# Shaping an antibody interface against a Zunongwangia biotin-requiring enzyme

## The starting design

The starting design is an antibody Fv set against a biotin-requiring enzyme from Zunongwangia, possibly just one domain of it. All structures here are models, and every effect on binding comes from calculation rather than experiment.

Target: MLKFLAKLFQLSEKRNNTNAHLENLTPTGEKALITAPEIKGESEFKVSEILIENEGKAAKGQVICSLESKSLSFELESFENAILRWKCKKGDIVKTDDEIVEIELIK

Starting design: VH: EVQLVESGGGLVRPGRSLRLSCTVSGFSLKTLSISWVRQAPGKGLEWISFILREGFGGTKEYAASVKGRFTISRDDSKNIAYLQMNSLKTEDTAVYYCTRARFFKFLDQIFLTFVVWGQGTTVTVSS VL: DIQMTQSPSSLSASVGDRVTITCRTSQDIFELLAWYQQKPGKAPKLLIFDADSLETGVPSRFSGSGSGTVFTLTISSLQPEDFAAYYCQQSFGSPVTFGQGTRLEIK

The two are predicted to dock like this:
Amino acid sequence: MLKFLAKLFQLSEKRNNTNAHLENLTPTGEKALITAPEIKGESEFKVSEILIENEGKAAKGQVICSLESKSLSFELESFENAILRWKCKKGDIVKTDDEIVEIELIK
Amino acid sequence: EVQLVESGGGLVRPGRSLRLSCTVSGFSLKTLSISWVRQAPGKGLEWISFILREGFGGTKEYAASVKGRFTISRDDSKNIAYLQMNSLKTEDTAVYYCTRARFFKFLDQIFLTFVVWGQGTTVTVSS
Amino acid sequence: DIQMTQSPSSLSASVGDRVTITCRTSQDIFELLAWYQQKPGKAPKLLIFDADSLETGVPSRFSGSGSGTVFTLTISSLQPEDFAAYYCQQSFGSPVTFGQGTRLEIK
Repeated sequence: MLKFLAKLFQLSEKRNNTNAHLENLTPTGEKALITAPEIKGESEFKVSEILIENEGKAAKGQVICSLESKSLSFELESFENAILRWKCKKGDIVKTDDEIVEIELIK
Repeated sequence: EVQLVESGGGLVRPGRSLRLSCTVSGFSLKTLSISWVRQAPGKGLEWISFILREGFGGTKEYAASVKGRFTISRDDSKNIAYLQMNSLKTEDTAVYYCTRARFFKFLDQIFLTFVVWGQGTTVTVSS
Repeated sequence: DIQMTQSPSSLSASVGDRVTITCRTSQDIFELLAWYQQKPGKAPKLLIFDADSLETGVPSRFSGSGSGTVFTLTISSLQPEDFAAYYCQQSFGSPVTFGQGTRLEIK
């Protein structure tokens, strides 16, 4: 169960991560889909928070939402500087591989 | 990438107070959980306190060595976290690090890993 | 409190050596162990989390293993920049505790 959480924090490909402010970064067209993770012993999660508005920008490593079950609560991070296009909302129940958010990388 | 910069350290006499600040940039502080870790001269690392973000109730915890004397807080609108240190003792002499804590919660227990560290601010408590 | 005991307390090794540092815990912490590197005069840096998961940007010569009460950090081919103190850390039980540290010296 707990080993799975390590994969959440190792998803991102290395990028040139500068001190540039997010507001100055522009879309690259490259997209990725973040889906609900597989966790042994857990079948469903509630989306307990969404921290970045739809079409909002997130920095690499920034917490973007949280998921919870009866026994587990954890955070999802953006693995790149990106614009977020949500596929779910606060309060939704998601199962493994359900779509959470599409990200479009910004540079 | 988040950056953390500590400030407010200095030389103080025992019994006095200091407030340390941790200024956060790169991310909004409201999306972060913060911990303080200290290191006495020539010694190892000692966890001091954490404060979770509001979405996790803003929960605070303290090491026994500082409980009742130190208070952790945050001002998300200013992107600053604080450590108020009262009744300082000579054994509080250390470099104080602000850290971004990555965490999860399982069966009411909180698990922390300190993923980003500031450069530290030095507190010296001496007569 | 969960006691964390590292061995050895210090060691010297040559560039290219394989080194191993051990962390023993006073109770079962499953895989909830992290390793940090601290170079002289610098802040600690996360190397390994969840016993064996490499943090982004950490060289692949670093690896971790173990579960339960015995954990190891291995550097497969020591480099001059690996001169540092190394700390293990658990957060399974309150309070969060660190090992006493291992000083690695490279001639």

Antibody residues carry H: for the heavy chain or L: for the light, and are numbered sequentially along each chain. Residues without a prefix belong to the target.

The heavy chain lies across the target's strands and neighboring loops. H:Arg53 forms salt bridges with Glu49 and Glu75, while H:Arg100 and H:Arg102 pair with Glu77. Further along CDR-H3, H:Phe104 and H:Phe106 reach the target's N-terminal residues, and the backbones of H:Lys105 and H:Leu107 hydrogen-bond to those of Ser73 and Ser71. The light chain mainly meets the N-terminal helix, where L:Asp52 pairs with Lys3.

Each design below is compared with the template, meaning the best design up to that point.

## H:Arg53 to Trp

Swapping H:Arg53 to Trp is predicted to be very harmful to binding. This CDR-H2 arginine bridges Glu49 and Glu75 and rests against Leu51. Tryptophan offers a broad ring but no positive charge, so it probably leaves both carboxylates poorly compensated. The design cannot be placed reliably on the target, and the template keeps arginine.

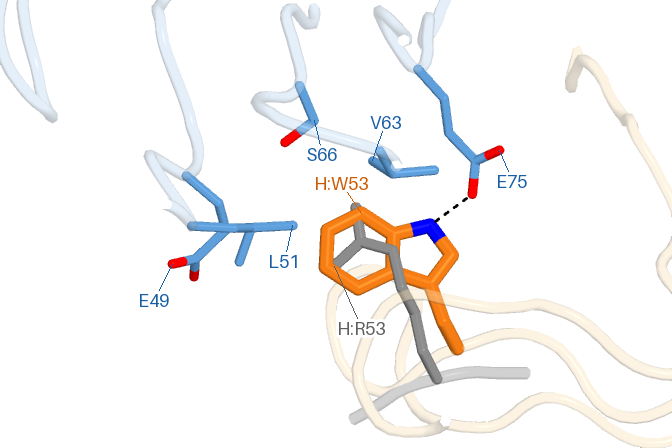
H:Arg53 to Trp near Glu49, Leu51 and Glu75, with the old side chain gray, the new one orange and target residues blue. These views use one predicted model apiece and draw its polar contacts as dashes; a bond that most other predictions lack is treated as absent in the text.

## H:Phe106 to Gln

The H:Phe106 to Gln design looks like a step backward in predicted binding. The CDR-H3 phenylalanine lies against Met1, Ser71 and Leu72, whereas the glutamine design has no dependable modelled position. A flexible, polar amide is plausibly a poor substitute for a flat ring on this partly hydrophobic patch. The swap is dropped.

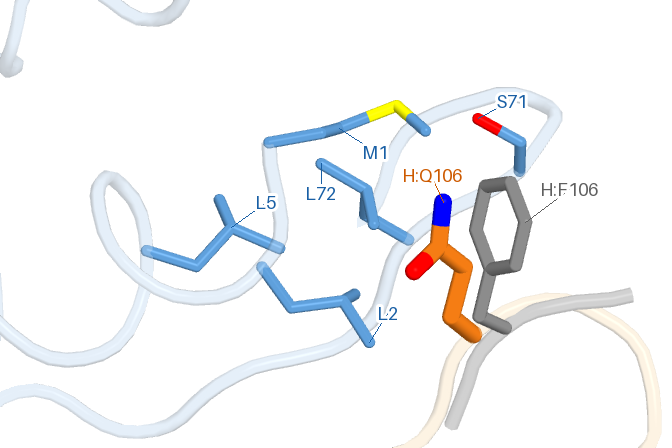
H:Phe106 to Gln, with Met1, Ser71 and Leu72 among the target residues shown.

## H:Phe106 to Tyr

Against the template, H:Phe106 to Tyr is predicted to make a better binder. The ring still touches Ser71 and Leu72, and now meets Leu2 instead of Met1. Tyrosine preserves the aromatic shape and adds a hydroxyl, which may suit a site that mixes polar and nonpolar groups, although no new hydrogen bond appears. This design becomes the template.

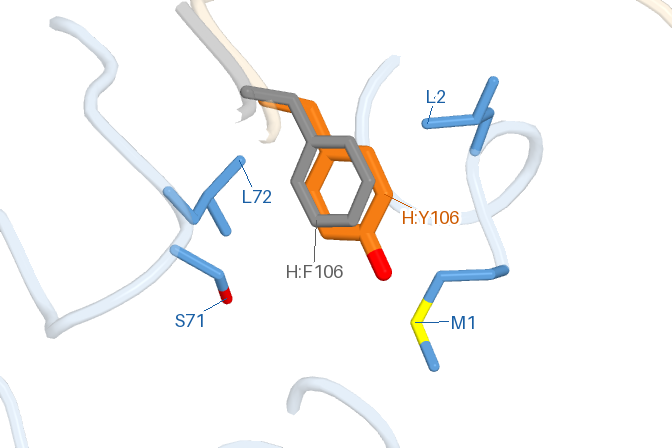
H:Phe106 to Tyr beside Met1, Leu2, Ser71 and Leu72.

## H:Leu107 to Tyr

For predicted binding, H:Leu107 to Tyr is beneficial. Both residues lie against Ser71 and make the same backbone hydrogen bond to it, while neighboring H:Tyr106 loses its contact with Leu72. These contacts do not explain the gain, though a ring may cover this target loop better than a branched chain. The template now carries both tyrosines.

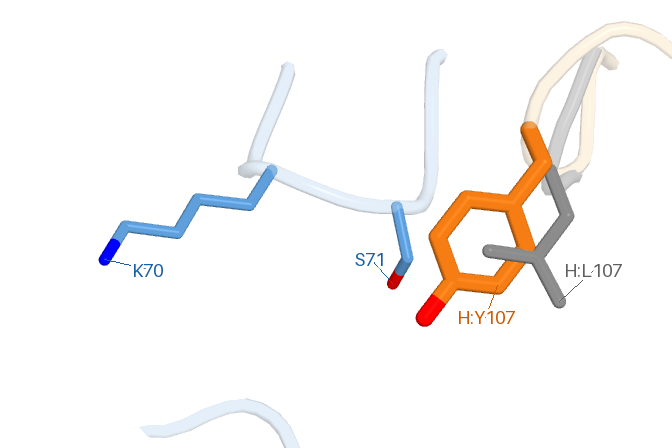
H:Leu107 to Tyr next to Lys70 and Ser71.

## L:Gly93 to Ser

In the calculations, L:Gly93 to Ser is a step backward. Neither residue at this CDR-L3 position makes lasting contact with the target, so the cause is presumably indirect. Glycine allows backbone angles that other residues disfavor, and the loop may need that freedom. Glycine stays.

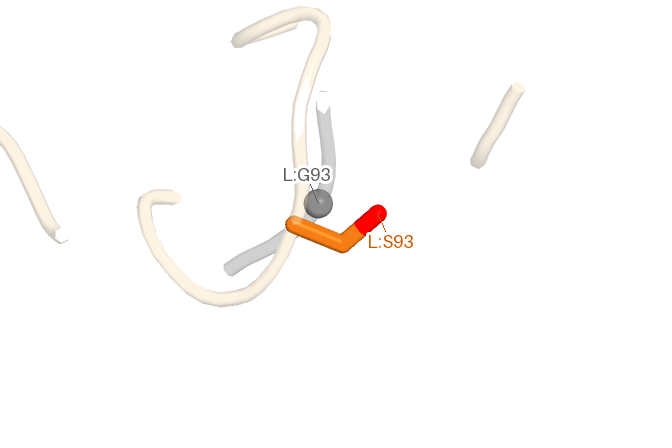
L:Gly93 to Ser, with no target residue near enough to show.

## H:Thr31 to Tyr

H:Thr31 to Tyr is predicted to leave the antibody a much poorer binder. In the current template, this CDR-H1 threonine only grazes Val63. Tyrosine settles against Leu51, but H:Phe56 loses contact with Ser73. The larger side chain may gain its own contact by disturbing the fit of CDR-H2, and it is not kept.

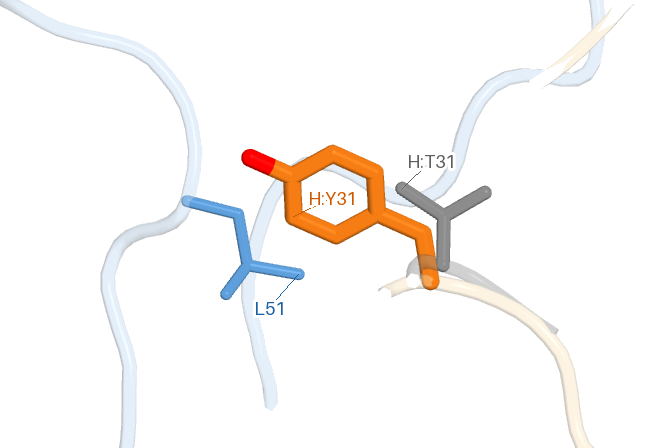
H:Thr31 to Tyr near Leu51, with the old binder superimposed on the new pose.

## H:Phe104 to Lys

The modelled effect of H:Phe104 to Lys on binding is severely harmful. In the template, the ring nestles against Leu5 of the helix and Phe74 of a strand. Lysine merely brushes Leu2, Ser73 and Phe74. H:Phe56 also loses Ser66 and Ser73, and H:Phe103 loses Glu75. A charged, flexible chain seems unable to hold this hydrophobic site, so the surrounding interface loosens. The template is unchanged.

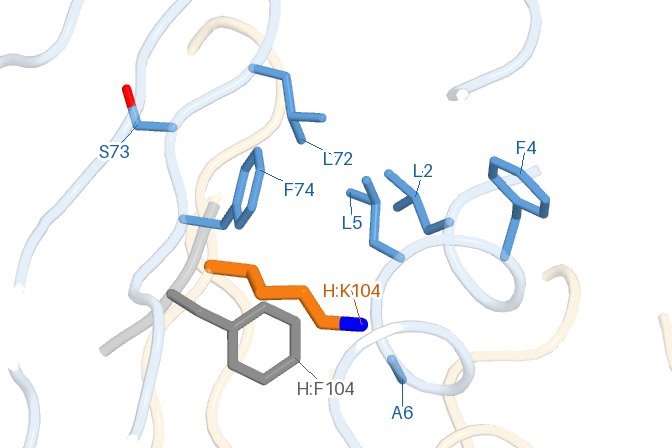
H:Phe104 to Lys among target residues including Leu2, Leu5, Ser73 and Phe74.

## H:Tyr106 to Ile

The H:Tyr106 to Ile design looks like a setback for predicted affinity. Tyrosine rests on Ser71 in the template; isoleucine touches Phe9 instead, and H:Phe56 loses Ser73. Since both polar glutamine and nonpolar isoleucine fall short of the rings they replace, aromatic shape appears to matter more here than hydrophobicity alone. Tyrosine is retained.

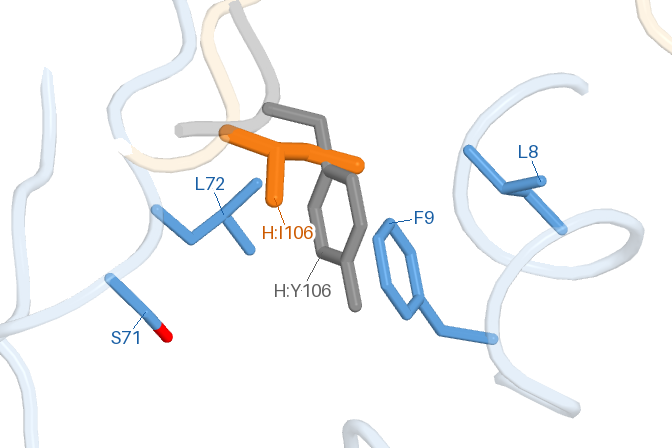
H:Tyr106 to Ile with Leu8, Phe9, Ser71 and Leu72.

## H:Arg100 to Tyr

Compared with the template, H:Arg100 to Tyr is expected to give a far weaker binder. This CDR-H3 arginine does two jobs, forming a salt bridge with Glu77 and a hydrogen bond to the backbone of Gly61. Tyrosine has no positive charge and only one hydrogen-bond donor on its side chain, so it probably cannot serve both partners. The model finds no trustworthy placement for the design, and arginine stays.

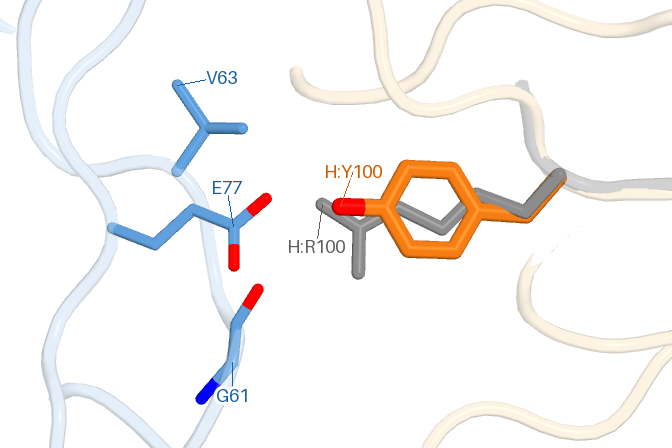
H:Arg100 to Tyr near Gly61, Val63 and Glu77, with the variant superimposed on the earlier design's pose.

## H:Phe56 to Gly

H:Phe56 to Gly is strongly detrimental to computed binding. The CDR-H2 ring lies across Ser66, Ser73 and Glu75, showing that polar strand residues can also offer a packing surface. Glycine holds no consistent contact. H:Arg53 gains some packing against Glu75, apparently too little to replace the ring, and the swap is discarded.

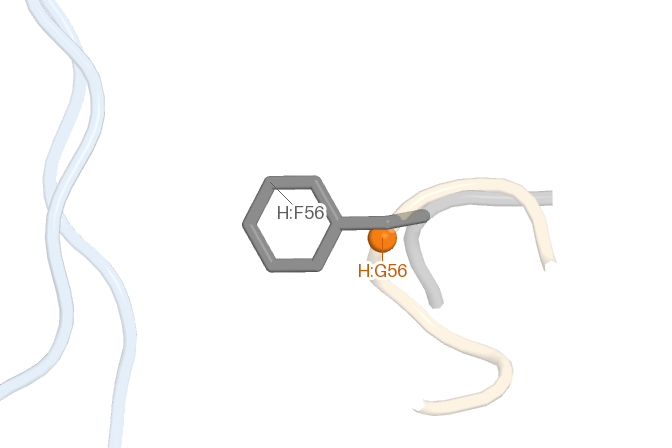
H:Phe56 to Gly, with the old binder superimposed on the new pose and no target residue close enough to draw.

## H:Phe104 to Met

By prediction, the H:Phe104 to Met design is a large step backward. Methionine keeps the contact with Leu5 and adds Leu2 and Leu72, but gives up Phe74. Touching more residues therefore does not guarantee a better interface. Methionine is hydrophobic but flexible, which suggests that the site calls for a rigid, flat ring. Phenylalanine remains.

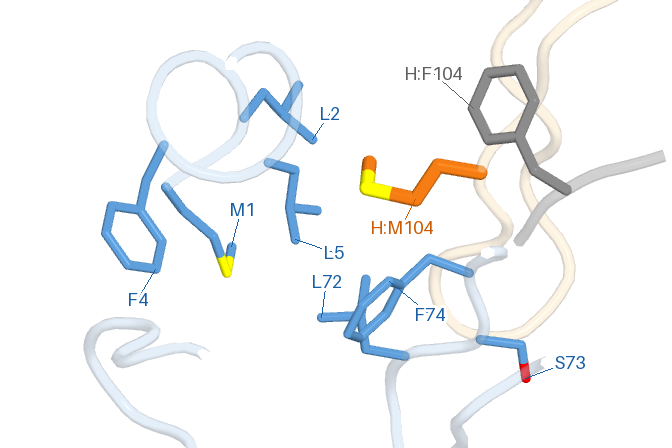
H:Phe104 to Met among target residues including Leu2, Leu5, Leu72 and Phe74.

## H:Phe104 to Gly

Against the template, H:Phe104 to Gly is predicted to yield a much poorer binder. Packing against Leu5 and Phe74 disappears, leaving only a glancing contact with Ser73. As with lysine, H:Phe56 loses Ser66 and Ser73, and H:Phe103 loses Glu75. Seeing the same losses without an added charge points to the missing ring as the common cause. The swap is set aside.

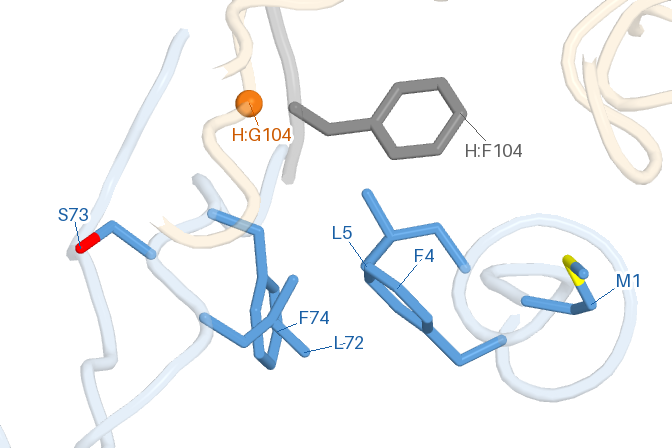
H:Phe104 to Gly, with Leu5, Ser73 and Phe74 among the target residues shown.

## H:Ala101 to Ile

For modelled binding, H:Ala101 to Ile is beneficial. Neither side chain has a persistent target contact, but L:Thr56 now touches Lys14. Isoleucine may fill space within the antibody and steady CDR-H3 between H:Arg100 and H:Arg102, though the contacts do not establish this. It joins the two tyrosines in the template.

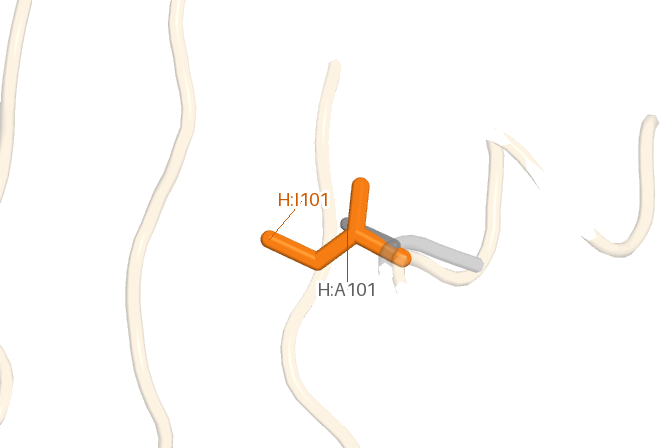
H:Ala101 to Ile, with the old binder superimposed on the new pose and no target residue within drawing range.

## L:Phe30 to Tyr

The L:Phe30 to Tyr design looks like a wash for predicted binding. This CDR-L1 position does not steadily engage the target with either ring, so the added hydroxyl has no evident partner there. Elsewhere, L:Thr56 trades Lys14 for Lys60, with no apparent net benefit. The template keeps phenylalanine.

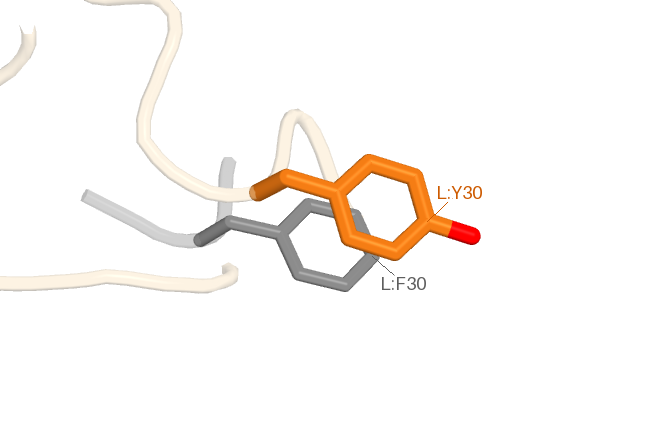
L:Phe30 to Tyr, with no target residue nearby to display.

## The resulting design

The best design combines three CDR-H3 swaps: H:Ala101 to Ile, H:Phe106 to Tyr and H:Leu107 to Tyr. It is predicted to bind far better than the starting design, and its interface is modelled with confidence.

Final design: VH: EVQLVESGGGLVRPGRSLRLSCTVSGFSLKTLSISWVRQAPGKGLEWISFILREGFGGTKEYAASVKGRFTISRDDSKNIAYLQMNSLKTEDTAVYYCTRIRFFKYYDQIFLTFVVWGQGTTVTVSS VL: DIQMTQSPSSLSASVGDRVTITCRTSQDIFELLAWYQQKPGKAPKLLIFDADSLETGVPSRFSGSGSGTVFTLTISSLQPEDFAAYYCQQSFGSPVTFGQGTRLEIK

The original salt bridges and CDR-H3 backbone hydrogen bonds persist. In this model, H:Phe104 rests on Leu2 and Leu5, and H:Tyr106 on Met1 and Ser71. Contacts absent at the start include a hydrogen bond from H:Glu1 to Asn17, a salt bridge from L:Glu55 to Arg15, and L:Thr56 against Lys14.

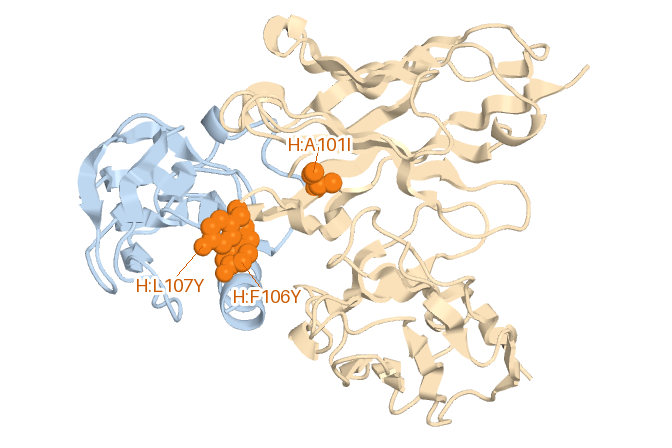
The whole final complex, with the target pale blue, the binder pale orange and the side chains that differ from the start as orange spheres.

## What this target wants from a binder

The predictions favor positive charge opposite the target's acidic strands, with H:Arg53 facing Glu49 and Glu75, and H:Arg100 facing Glu77 and the Gly61 backbone. They also favor rings for packing: H:Phe104 against the hydrophobic side of the N-terminal helix, H:Phe56 across Ser66, Ser73 and Glu75, and H:Tyr106 and H:Tyr107 beside Ser71. Away from direct contact, they prefer H:Ile101 to alanine and L:Gly93 to serine.

The predictions argue against trading either of those arginines for an aromatic residue, enlarging H:Thr31 to tyrosine, or removing the rings of H:Phe56, H:Phe104 and H:Tyr106. At the last two positions, even a hydrophobic replacement falls short, so a flat aromatic shape appears to be what these sites favor.